# Shaping an antibody Fv against a Streptomyces carrier domain

The target is a carrier domain-containing protein from an unclassified Streptomyces.

Target sequence: MTAAVRTTLDTVRTLIKGSLEHPALLDRLGDEEDFARAGIGSGELIRIALSLEDELGRPLQDEELLGLTSVRAVASLIGAEAN

Starting antibody Fv: VH: QVQLVQSGAEVKKPGSSVKVSCKASGGSISNALISWVRQAPGQGLEWMGWIISEFGITNYAQKFQGRVIITADESSNTAYMELNSLKSEDTAVYYCAKSELLKLPGGLLIPTLELKIWGQGTMVTVSS VL: DIVLTQTPLSLPVSLGDQASISCRSSQSLLHSSGNSRLHWYLQKPGQSPKLLIYKASNRASGVPDRFSGSGSGTDFTLKISRVEAEDLGVYFCSQDYRRPGVTFGAGTKLELK

Backbone model:
Amino acid sequence: MTAAVRTTLDTVRTLIKGSLEHPALLDRLGDEEDFARAGIGSGELIRIALSLEDELGRPLQDEELLGLTSVRAVASLIGAEAN
Amino acid sequence: QVQLVQSGAEVKKPGSSVKVSCKASGGSISNALISWVRQAPGQGLEWMGWIISEFGITNYAQKFQGRVIITADESSNTAYMELNSLKSEDTAVYYCAKSELLKLPGGLLIPTLELKIWGQGTMVTVSS
Amino acid sequence: DIVLTQTPLSLPVSLGDQASISCRSSQSLLHSSGNSRLHWYLQKPGQSPKLLIYKASNRASGVPDRFSGSGSGTDFTLKISRVEAEDLGVYFCSQDYRRPGVTFGAGTKLELK
């Protein structure tokens, strides 16, 4: 894992932290762990998506919304936009 | 099938406020994204903002930030748009519209922004 | 801010004509996935708008196949292969790709000669 990838994952975790009803969940959430299986609900996911839209400066595409499944999936989205 | 029925026409004086209702029937406004769009006489469409009522999440167009309040009451299945400090240029037909839901893996739902179901419109006239 | 420029603003036709309406965006609406978030609505006289085409080329439910959308990035076209009386009204393009959220073109009035 490169330093740039870890920094992106940390950025994603910071974005997510403010969107969770129970932020302590983030301490136990693996980078690959599925959000729905980890107990993240639709309202929390919507707030995560809005935080990402603020970060990216645009609404997310349907394909991007479908891909909001884990910390790493979100990090990949941010990494793709930077390129 | 879901239908959106809006409140009746209103005549308002400059400086006052208006609150337009948008009642859903044949379905719930829960997990729905309800947008408000207006159209001045003989002119085009202008998006004002939206609400996702179940989670109390709103987003407003910058032009209306500070003047518009979009709310919902799930018990009455109704969304509302309140526009404050009315001016003559606020004379328009006001529409509510519902977007479709996108189902994610794991059963989670996120609304999209395409405006598929529209209310009939509410004429608001602002005159001195 | 993104500006959507529609041409023509008025399009006189005879029934049975082909019709073509253009929408140009001041900024690209193309996502790296290949999708462009450009939509088309029809507002018939005295009615609320109805969605016709979403994401440039996808027909909404119940929309006849005489309607087709094309284009990507900045230049988009709505075509009607054979205009029928029920197609008359004002056509709006819209985008929801760039902030401030949703914007609309000024509209193209499709009307009888």

All structures and outcomes here are model predictions, and none has been measured in an experiment.

## CDR-L1

The first variant is L:Ser32→Thr, at a serine with no lasting contact to the target. (H: and L: mark the antibody's heavy and light chains, each numbered sequentially; residues without a prefix are the target's.) Computed binding stays about the same, so the starting design remains the current lead. Threonine finds no steady partner either.

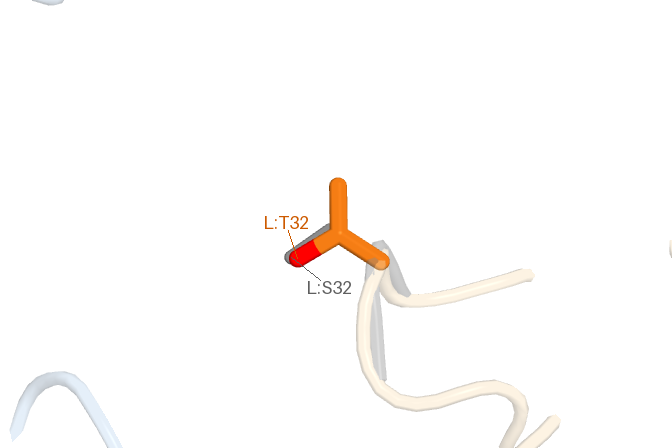
L:Ser32→Thr, with the old binder laid onto the new pose, the old side chain gray and the new one orange; target residues, blue in close-ups, are too distant to appear. The close-ups each come from a single predicted structure, whose polar contacts are dashed; the text counts only contacts that most of the models share.

L:His31→Ser replaces a histidine that hydrogen-bonds to the target's Arg58 and Glu64 and lies against Gln61 and Glu64. There is no clear predicted gain or loss. Serine only grazes Asp62, but the pose shifts: H:Ile57 reaches Gly43, H:Leu108 reaches Leu65, and the backbone of H:Gly107 hydrogen-bonds to Ser42. These additions may offset the missing histidine contacts.

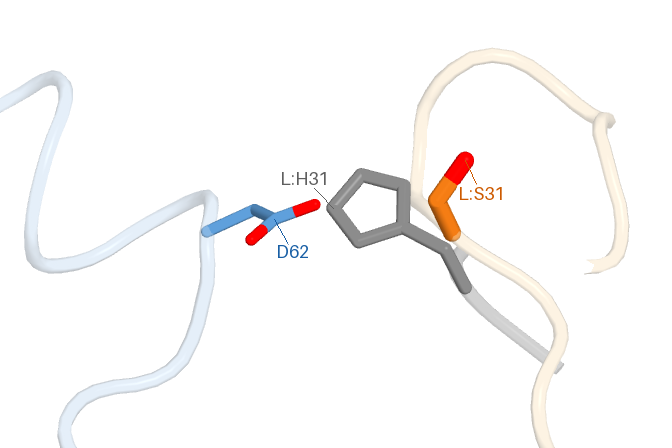
L:His31→Ser near the target's Asp62, with the old binder laid onto the new pose.

## The heavy-chain loops

In CDR-H3, H:Leu108→Glu puts a charge where leucine touches Ala36, Gly41, Ser42 and Leu45. Predicted binding holds level. Glutamate keeps only the contacts with Ser42 and Leu45. Its methylene groups may supply some packing while the carboxylate stays within reach of water.

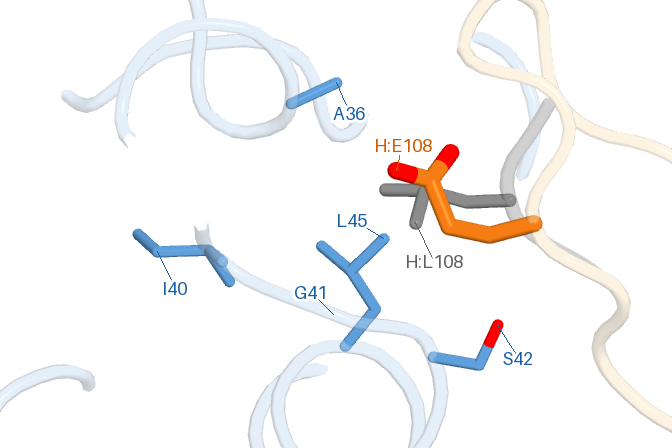
H:Leu108→Glu beside the target's Ala36, Ile40, Gly41, Ser42 and Leu45.

H:Leu102→Ile moves the branch point of a side chain resting on Asp62, Leu65 and Leu66. The variant is a comparable predicted binder. Isoleucine has no persistent target contact, which suggests that the leucine's packing is dispensable. A residue can touch the target without contributing much.

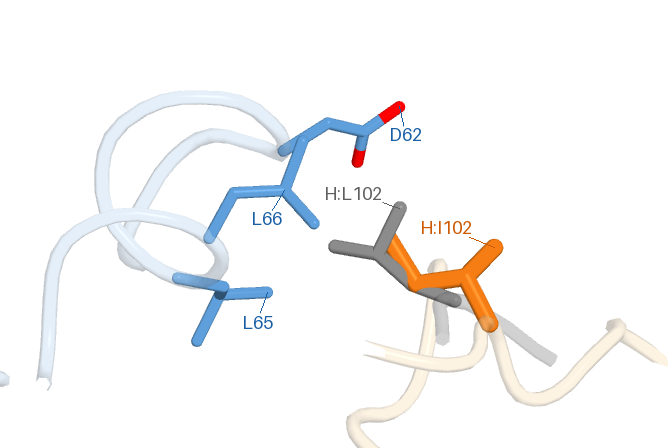
H:Leu102→Ile with the target's Asp62, Leu65 and Leu66.

Next door, H:Lys103→Ile removes a charged side chain that just brushes Leu66. Computed binding hardly moves. Isoleucine does not settle on the target, and added hydrophobic surface is unlikely to help unless it becomes buried.

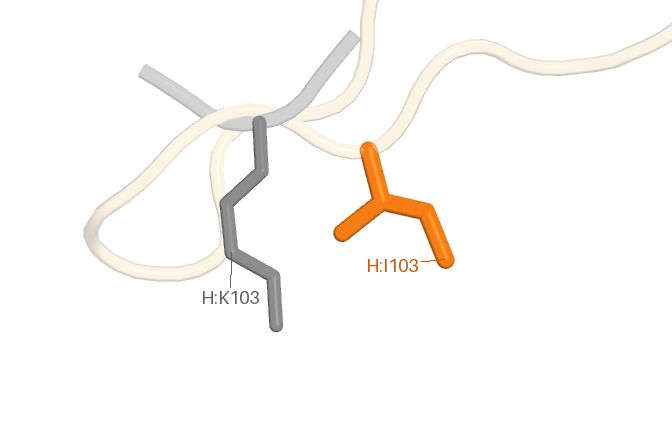
H:Lys103→Ile, with no target residue near enough to draw.

In CDR-H2, H:Phe55→Tyr adds a hydroxyl to a ring lying across Ser42, Gly43 and Ile46. Predicted binding is essentially unchanged. Tyrosine covers the same residues, and its backbone hydrogen-bonds to Arg47. Because Gly43 has no side chain, it probably leaves room for either ring to lie close to the helix.

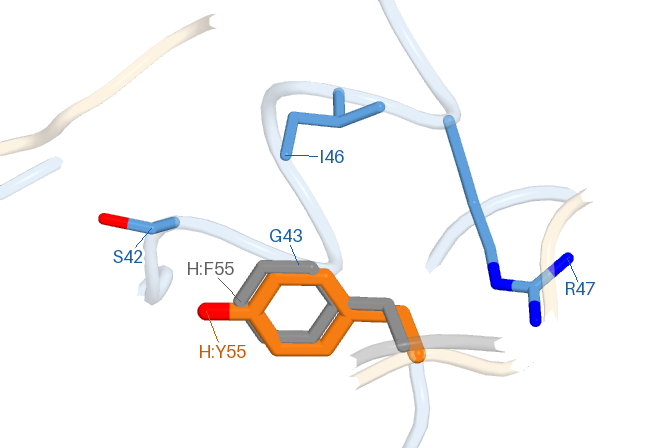
H:Phe55→Tyr against the target's Ser42, Gly43, Ile46 and Arg47.

## The light chain and the target loop around Pro59

L:Tyr97→Leu, in CDR-L3, exchanges a ring that leans on Arg58 for an aliphatic side chain. The result is a predicted tie with the current lead. Leucine sits against Pro59 instead, apparently an even trade.

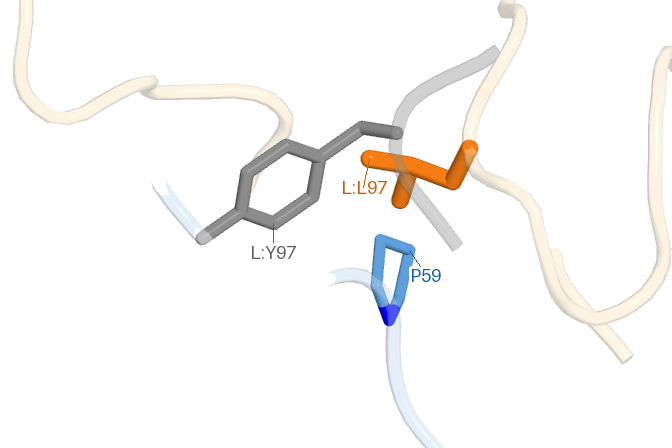
L:Tyr97→Leu beside the target's Pro59, with the old binder laid onto the new pose.

L:Tyr97→Asp replaces the same ring on Arg58 with a short acid. Computed binding again stays level. Aspartate makes only glancing contact with Pro59, so this position seems to contribute little in the starting design, which is still the current lead.

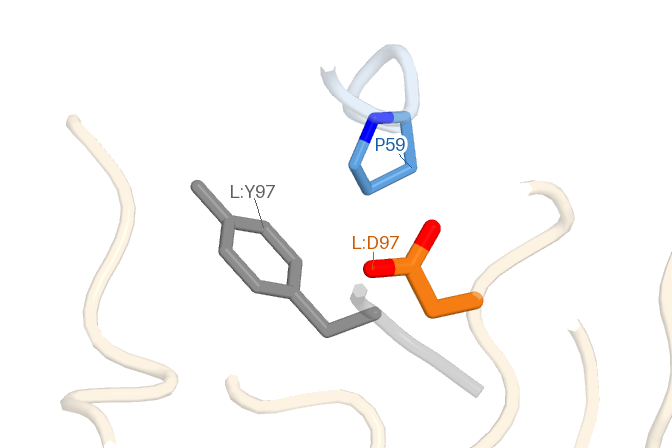
L:Tyr97→Asp near the target's Pro59, with the old binder laid onto the new pose.

L:His31→Tyr puts a larger ring in place of the histidine that engages Arg58, Gln61 and Glu64. The variant is a better predicted binder and becomes the current lead. The pose shifts, and tyrosine rests on Pro59, a common pairing because proline's ring fits well against an aromatic face. L:Ser32 now touches Gln61 and hydrogen-bonds to it through its backbone, while H:Leu108 reaches Leu65. Serine at L:31 also moves the pose, without a gain, so the benefit probably comes from the ring and the particular arrangement it supports.

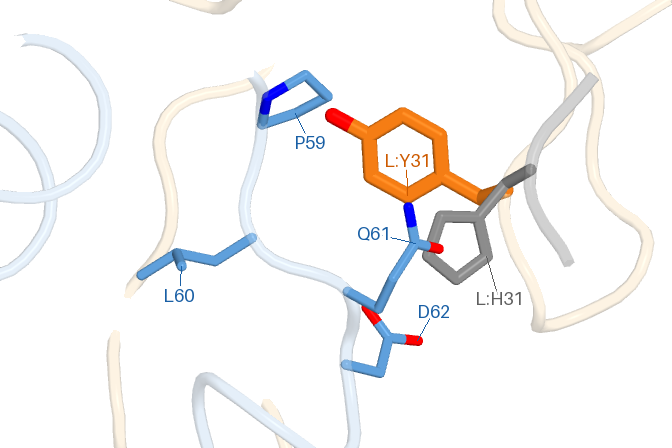
L:His31→Tyr with the target's Pro59, Leu60, Gln61 and Asp62, the old binder laid onto the new pose.

L:Arg99→Ile removes an arginine that pairs with Asp54 in the starting design but now lies along Glu53 and forms a salt bridge with it. Computed binding goes down. Isoleucine touches Leu50 and Glu53 but cannot pair with a charge. Elsewhere, L:Tyr31 leaves Pro59 for Asp62, L:Ser32 loses a hydrogen bond to Gln61, and Ser42 trades H:Phe55 for contacts with CDR-H3. The salt bridge may therefore help hold the wider interface in register.

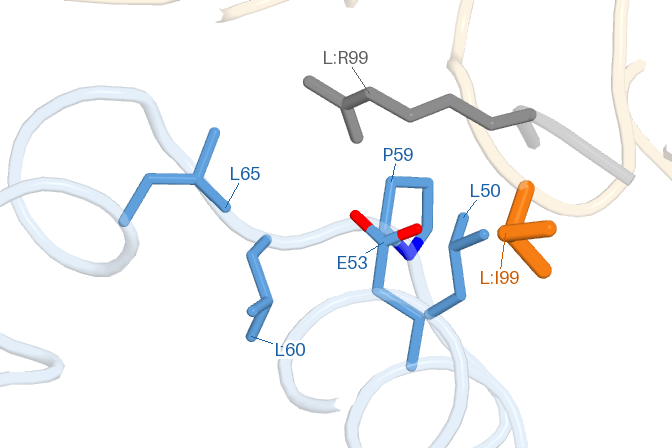
L:Arg99→Ile among the target's Leu50, Glu53, Pro59, Leu60 and Leu65.

L:Tyr97→Met substitutes a flexible chain for a ring that, in the current lead, sits on Pro59. This brings a predicted loss. Methionine still touches Pro59, but the pose moves and L:Ser32 loses a hydrogen bond to Gln61. New contacts of H:Ile52 with Ile46 and H:Leu104 with Leu66 evidently do not compensate. Since the starting design tolerates leucine and aspartate here, the ring may matter only in the newer pose, although methionine itself could be the problem.

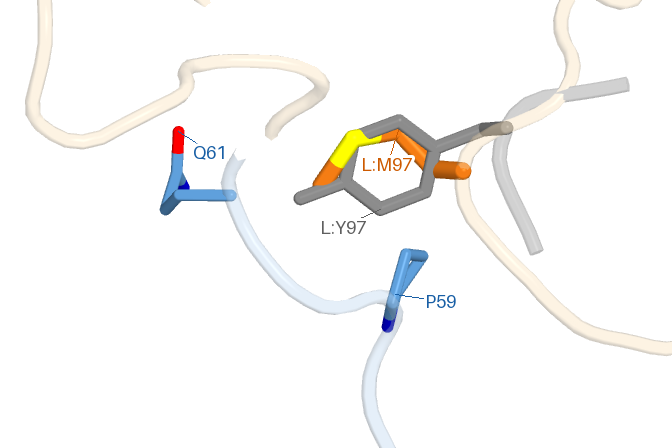
L:Tyr97→Met beside the target's Pro59 and Gln61.

## CDR-H2 and CDR-L1

H:Phe55→Tyr returns on the current lead, where phenylalanine covers Ser42, Gly43 and Ile46 and already makes the backbone hydrogen bond to Arg47. The predicted effect is neutral, and phenylalanine stays. Tyrosine preserves all these contacts, while L:Arg99 gains a salt bridge to Asp62 and loses its packing against Glu53. In both backgrounds the hydroxyl seems to add nothing.

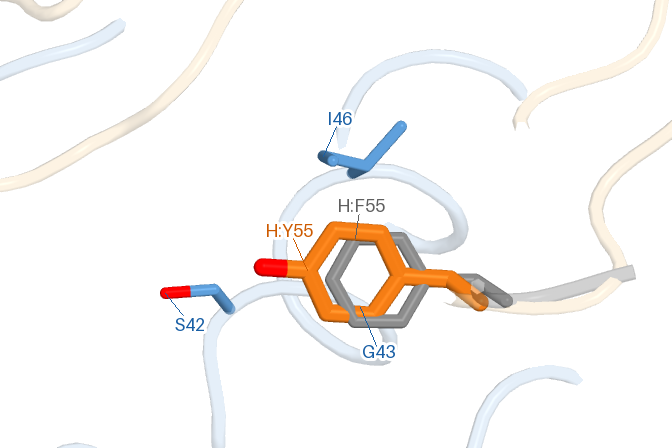
H:Phe55→Tyr with the target's Ser42, Gly43 and Ile46.

L:Ser32→Gln lengthens a residue whose side chain now hydrogen-bonds to Gln61 and Glu63, alongside its packing and backbone bond with Gln61. The variant is a poorer predicted binder. Glutamine retains the packing and the backbone bond but loses the side-chain hydrogen bonds. Its amide probably extends too far to meet partners that suit a short hydroxyl.

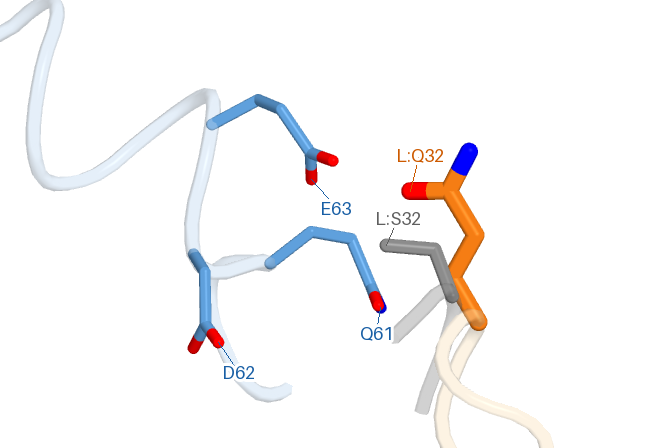
L:Ser32→Gln beside the target's Gln61, Asp62 and Glu63.

H:Ile57→Thr places a smaller, polar residue where isoleucine nestles against Ile46 and Arg47. Computed binding falls. Threonine hydrogen-bonds to Arg47 but gives up the packing. Elsewhere, H:Ile52 gains contact with Ile46 and H:Leu104 with Leu66, while L:Arg99 no longer lies against Glu53. A surface hydrogen bond competes with water, so it is probably a poor exchange for nonpolar contact with this helix.

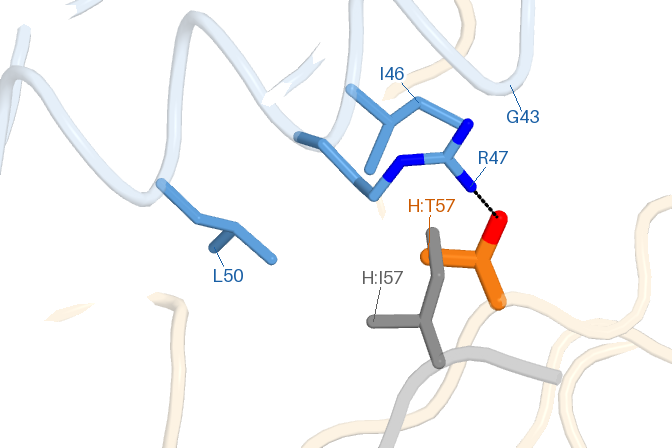
H:Ile57→Thr with the target's Gly43, Ile46, Arg47 and Leu50.

## The CDR3 loops and the target helices

The current lead still differs from the start only by L:Tyr31. H:Leu108→Ile reshapes a side chain that here contacts Leu45 and Leu65. Computed binding goes up, and the replacement is carried forward. Isoleucine meets Leu66 instead, and H:Leu104 gains contact with Asp62. The isomers are the same size, so shape is the likely cause: branching nearer the backbone may seat CDR-H3 better on this helix. The contacts alone do not show why that trade is favorable.

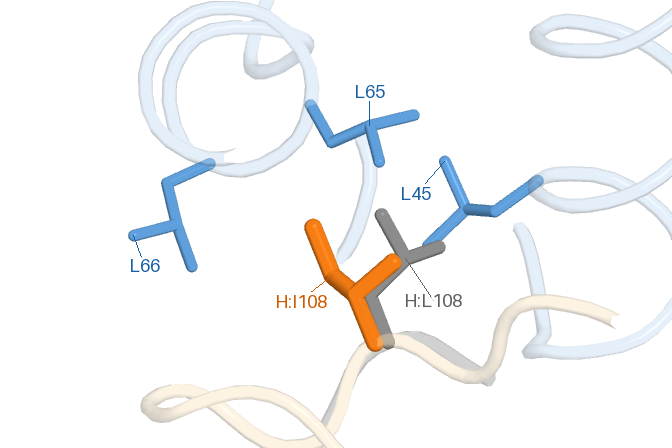
H:Leu108→Ile among the target's Leu45, Leu65 and Leu66.

L:Pro100→Arg introduces a long, positive side chain where proline only skims Leu50 and Glu53. The result is a predicted gain, and this variant becomes the current lead. Arginine lies along Leu50 and Asp54 and forms a salt bridge with Asp54, while L:Arg99 also comes to rest on Leu50. Arginine plausibly suits this helix because its hydrocarbon stem can cover the leucine while its charged tip meets an acid. Removing proline's backbone constraint may contribute too.

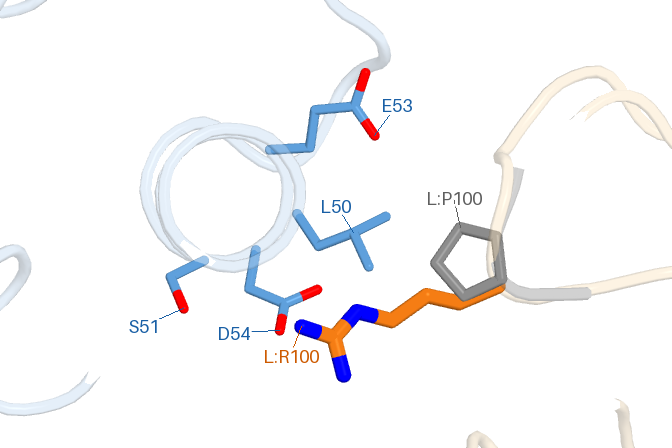
L:Pro100→Arg with the target's Leu50, Ser51, Glu53 and Asp54.

## Small residues in CDR-L1 and CDR-H2

L:Ser32→Thr is now tried where serine touches Gln61 and hydrogen-bonds to both Gln61 and Glu63. Predicted binding is about equal, so serine is retained. Threonine reproduces each of those interactions. Unlike glutamine, it holds a hydroxyl at the same distance from the backbone as serine, which supports the idea that reach matters here.

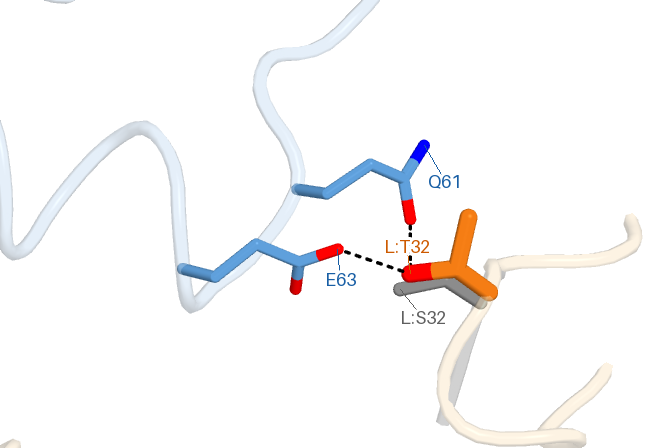
L:Ser32→Thr beside the target's Gln61 and Glu63.

H:Gly56→Asp adds an acid at a glycine in marginal contact with Arg47. Computed binding shows no real change, and glycine stays. Aspartate also remains at the fringe of Arg47 and forms no salt bridge. Placing opposite charges near each other does not ensure that they pair.

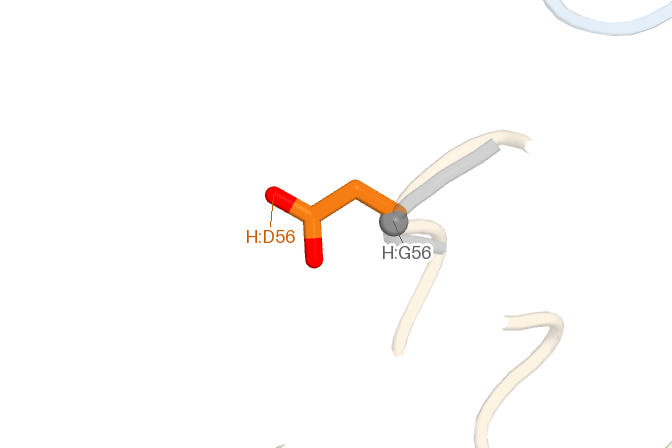
H:Gly56→Asp, with no target residue close enough to be shown.

## The whole interface

The best design carries L:His31→Tyr, H:Leu108→Ile and L:Pro100→Arg. It is a far better predicted binder than the starting design, though its interface is modelled with only moderate confidence.

Final sequence: VH: QVQLVQSGAEVKKPGSSVKVSCKASGGSISNALISWVRQAPGQGLEWMGWIISEFGITNYAQKFQGRVIITADESSNTAYMELNSLKSEDTAVYYCAKSELLKLPGGILIPTLELKIWGQGTMVTVSS VL: DIVLTQTPLSLPVSLGDQASISCRSSQSLLYSSGNSRLHWYLQKPGQSPKLLIYKASNRASGVPDRFSGSGSGTDFTLKISRVEAEDLGVYFCSQDYRRRGVTFGAGTKLELK

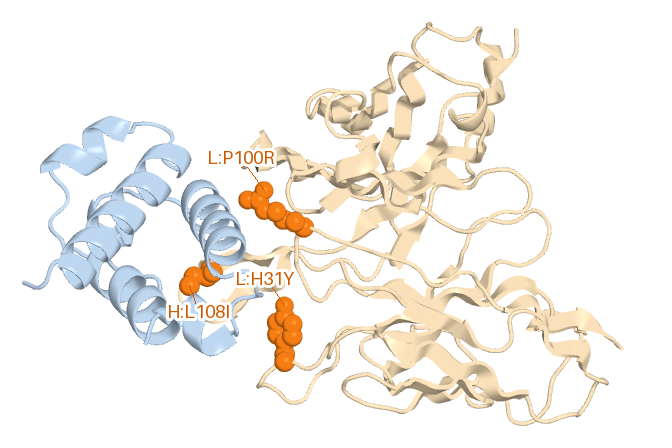
The final complex, with the target pale blue, the binder pale orange and side chains that differ from the start as orange spheres.

At the target's loop, the predictions favor aromatic rings against Pro59, supplied by L:Tyr31 and L:Tyr97, and a short hydroxyl side chain, serine or threonine, at L:32 for Gln61 and Glu63. On the nearby helix they favor arginines at L:99 and L:100, which cover Leu50 and pair with Glu53 and Asp54. L:Arg98 and L:Arg99 also hydrogen-bond to the target backbone at Gly57 and Leu60, respectively.

From the heavy chain, the predictions favor well-fitted nonpolar side chains: phenylalanine or tyrosine at H:55 over Gly43, isoleucine at H:57 against Ile46 and Arg47, and isoleucine at H:108 against Leu66. H:Trp50, H:Ile52, H:Leu104, H:Leu109 and H:Ile110 complete the modelled cover of Ile46, Leu50, Leu65 and Leu66, although no variant tests them. The replacements tried at H:56, H:102 and H:103 offer no computed benefit.

Once L:Tyr31 is in place, the predictions argue against trading the charge at L:99 for a hydrophobic side chain, swapping the ring at L:97 for methionine, lengthening L:32 to glutamine, or giving up packing at H:57 for a hydrogen bond.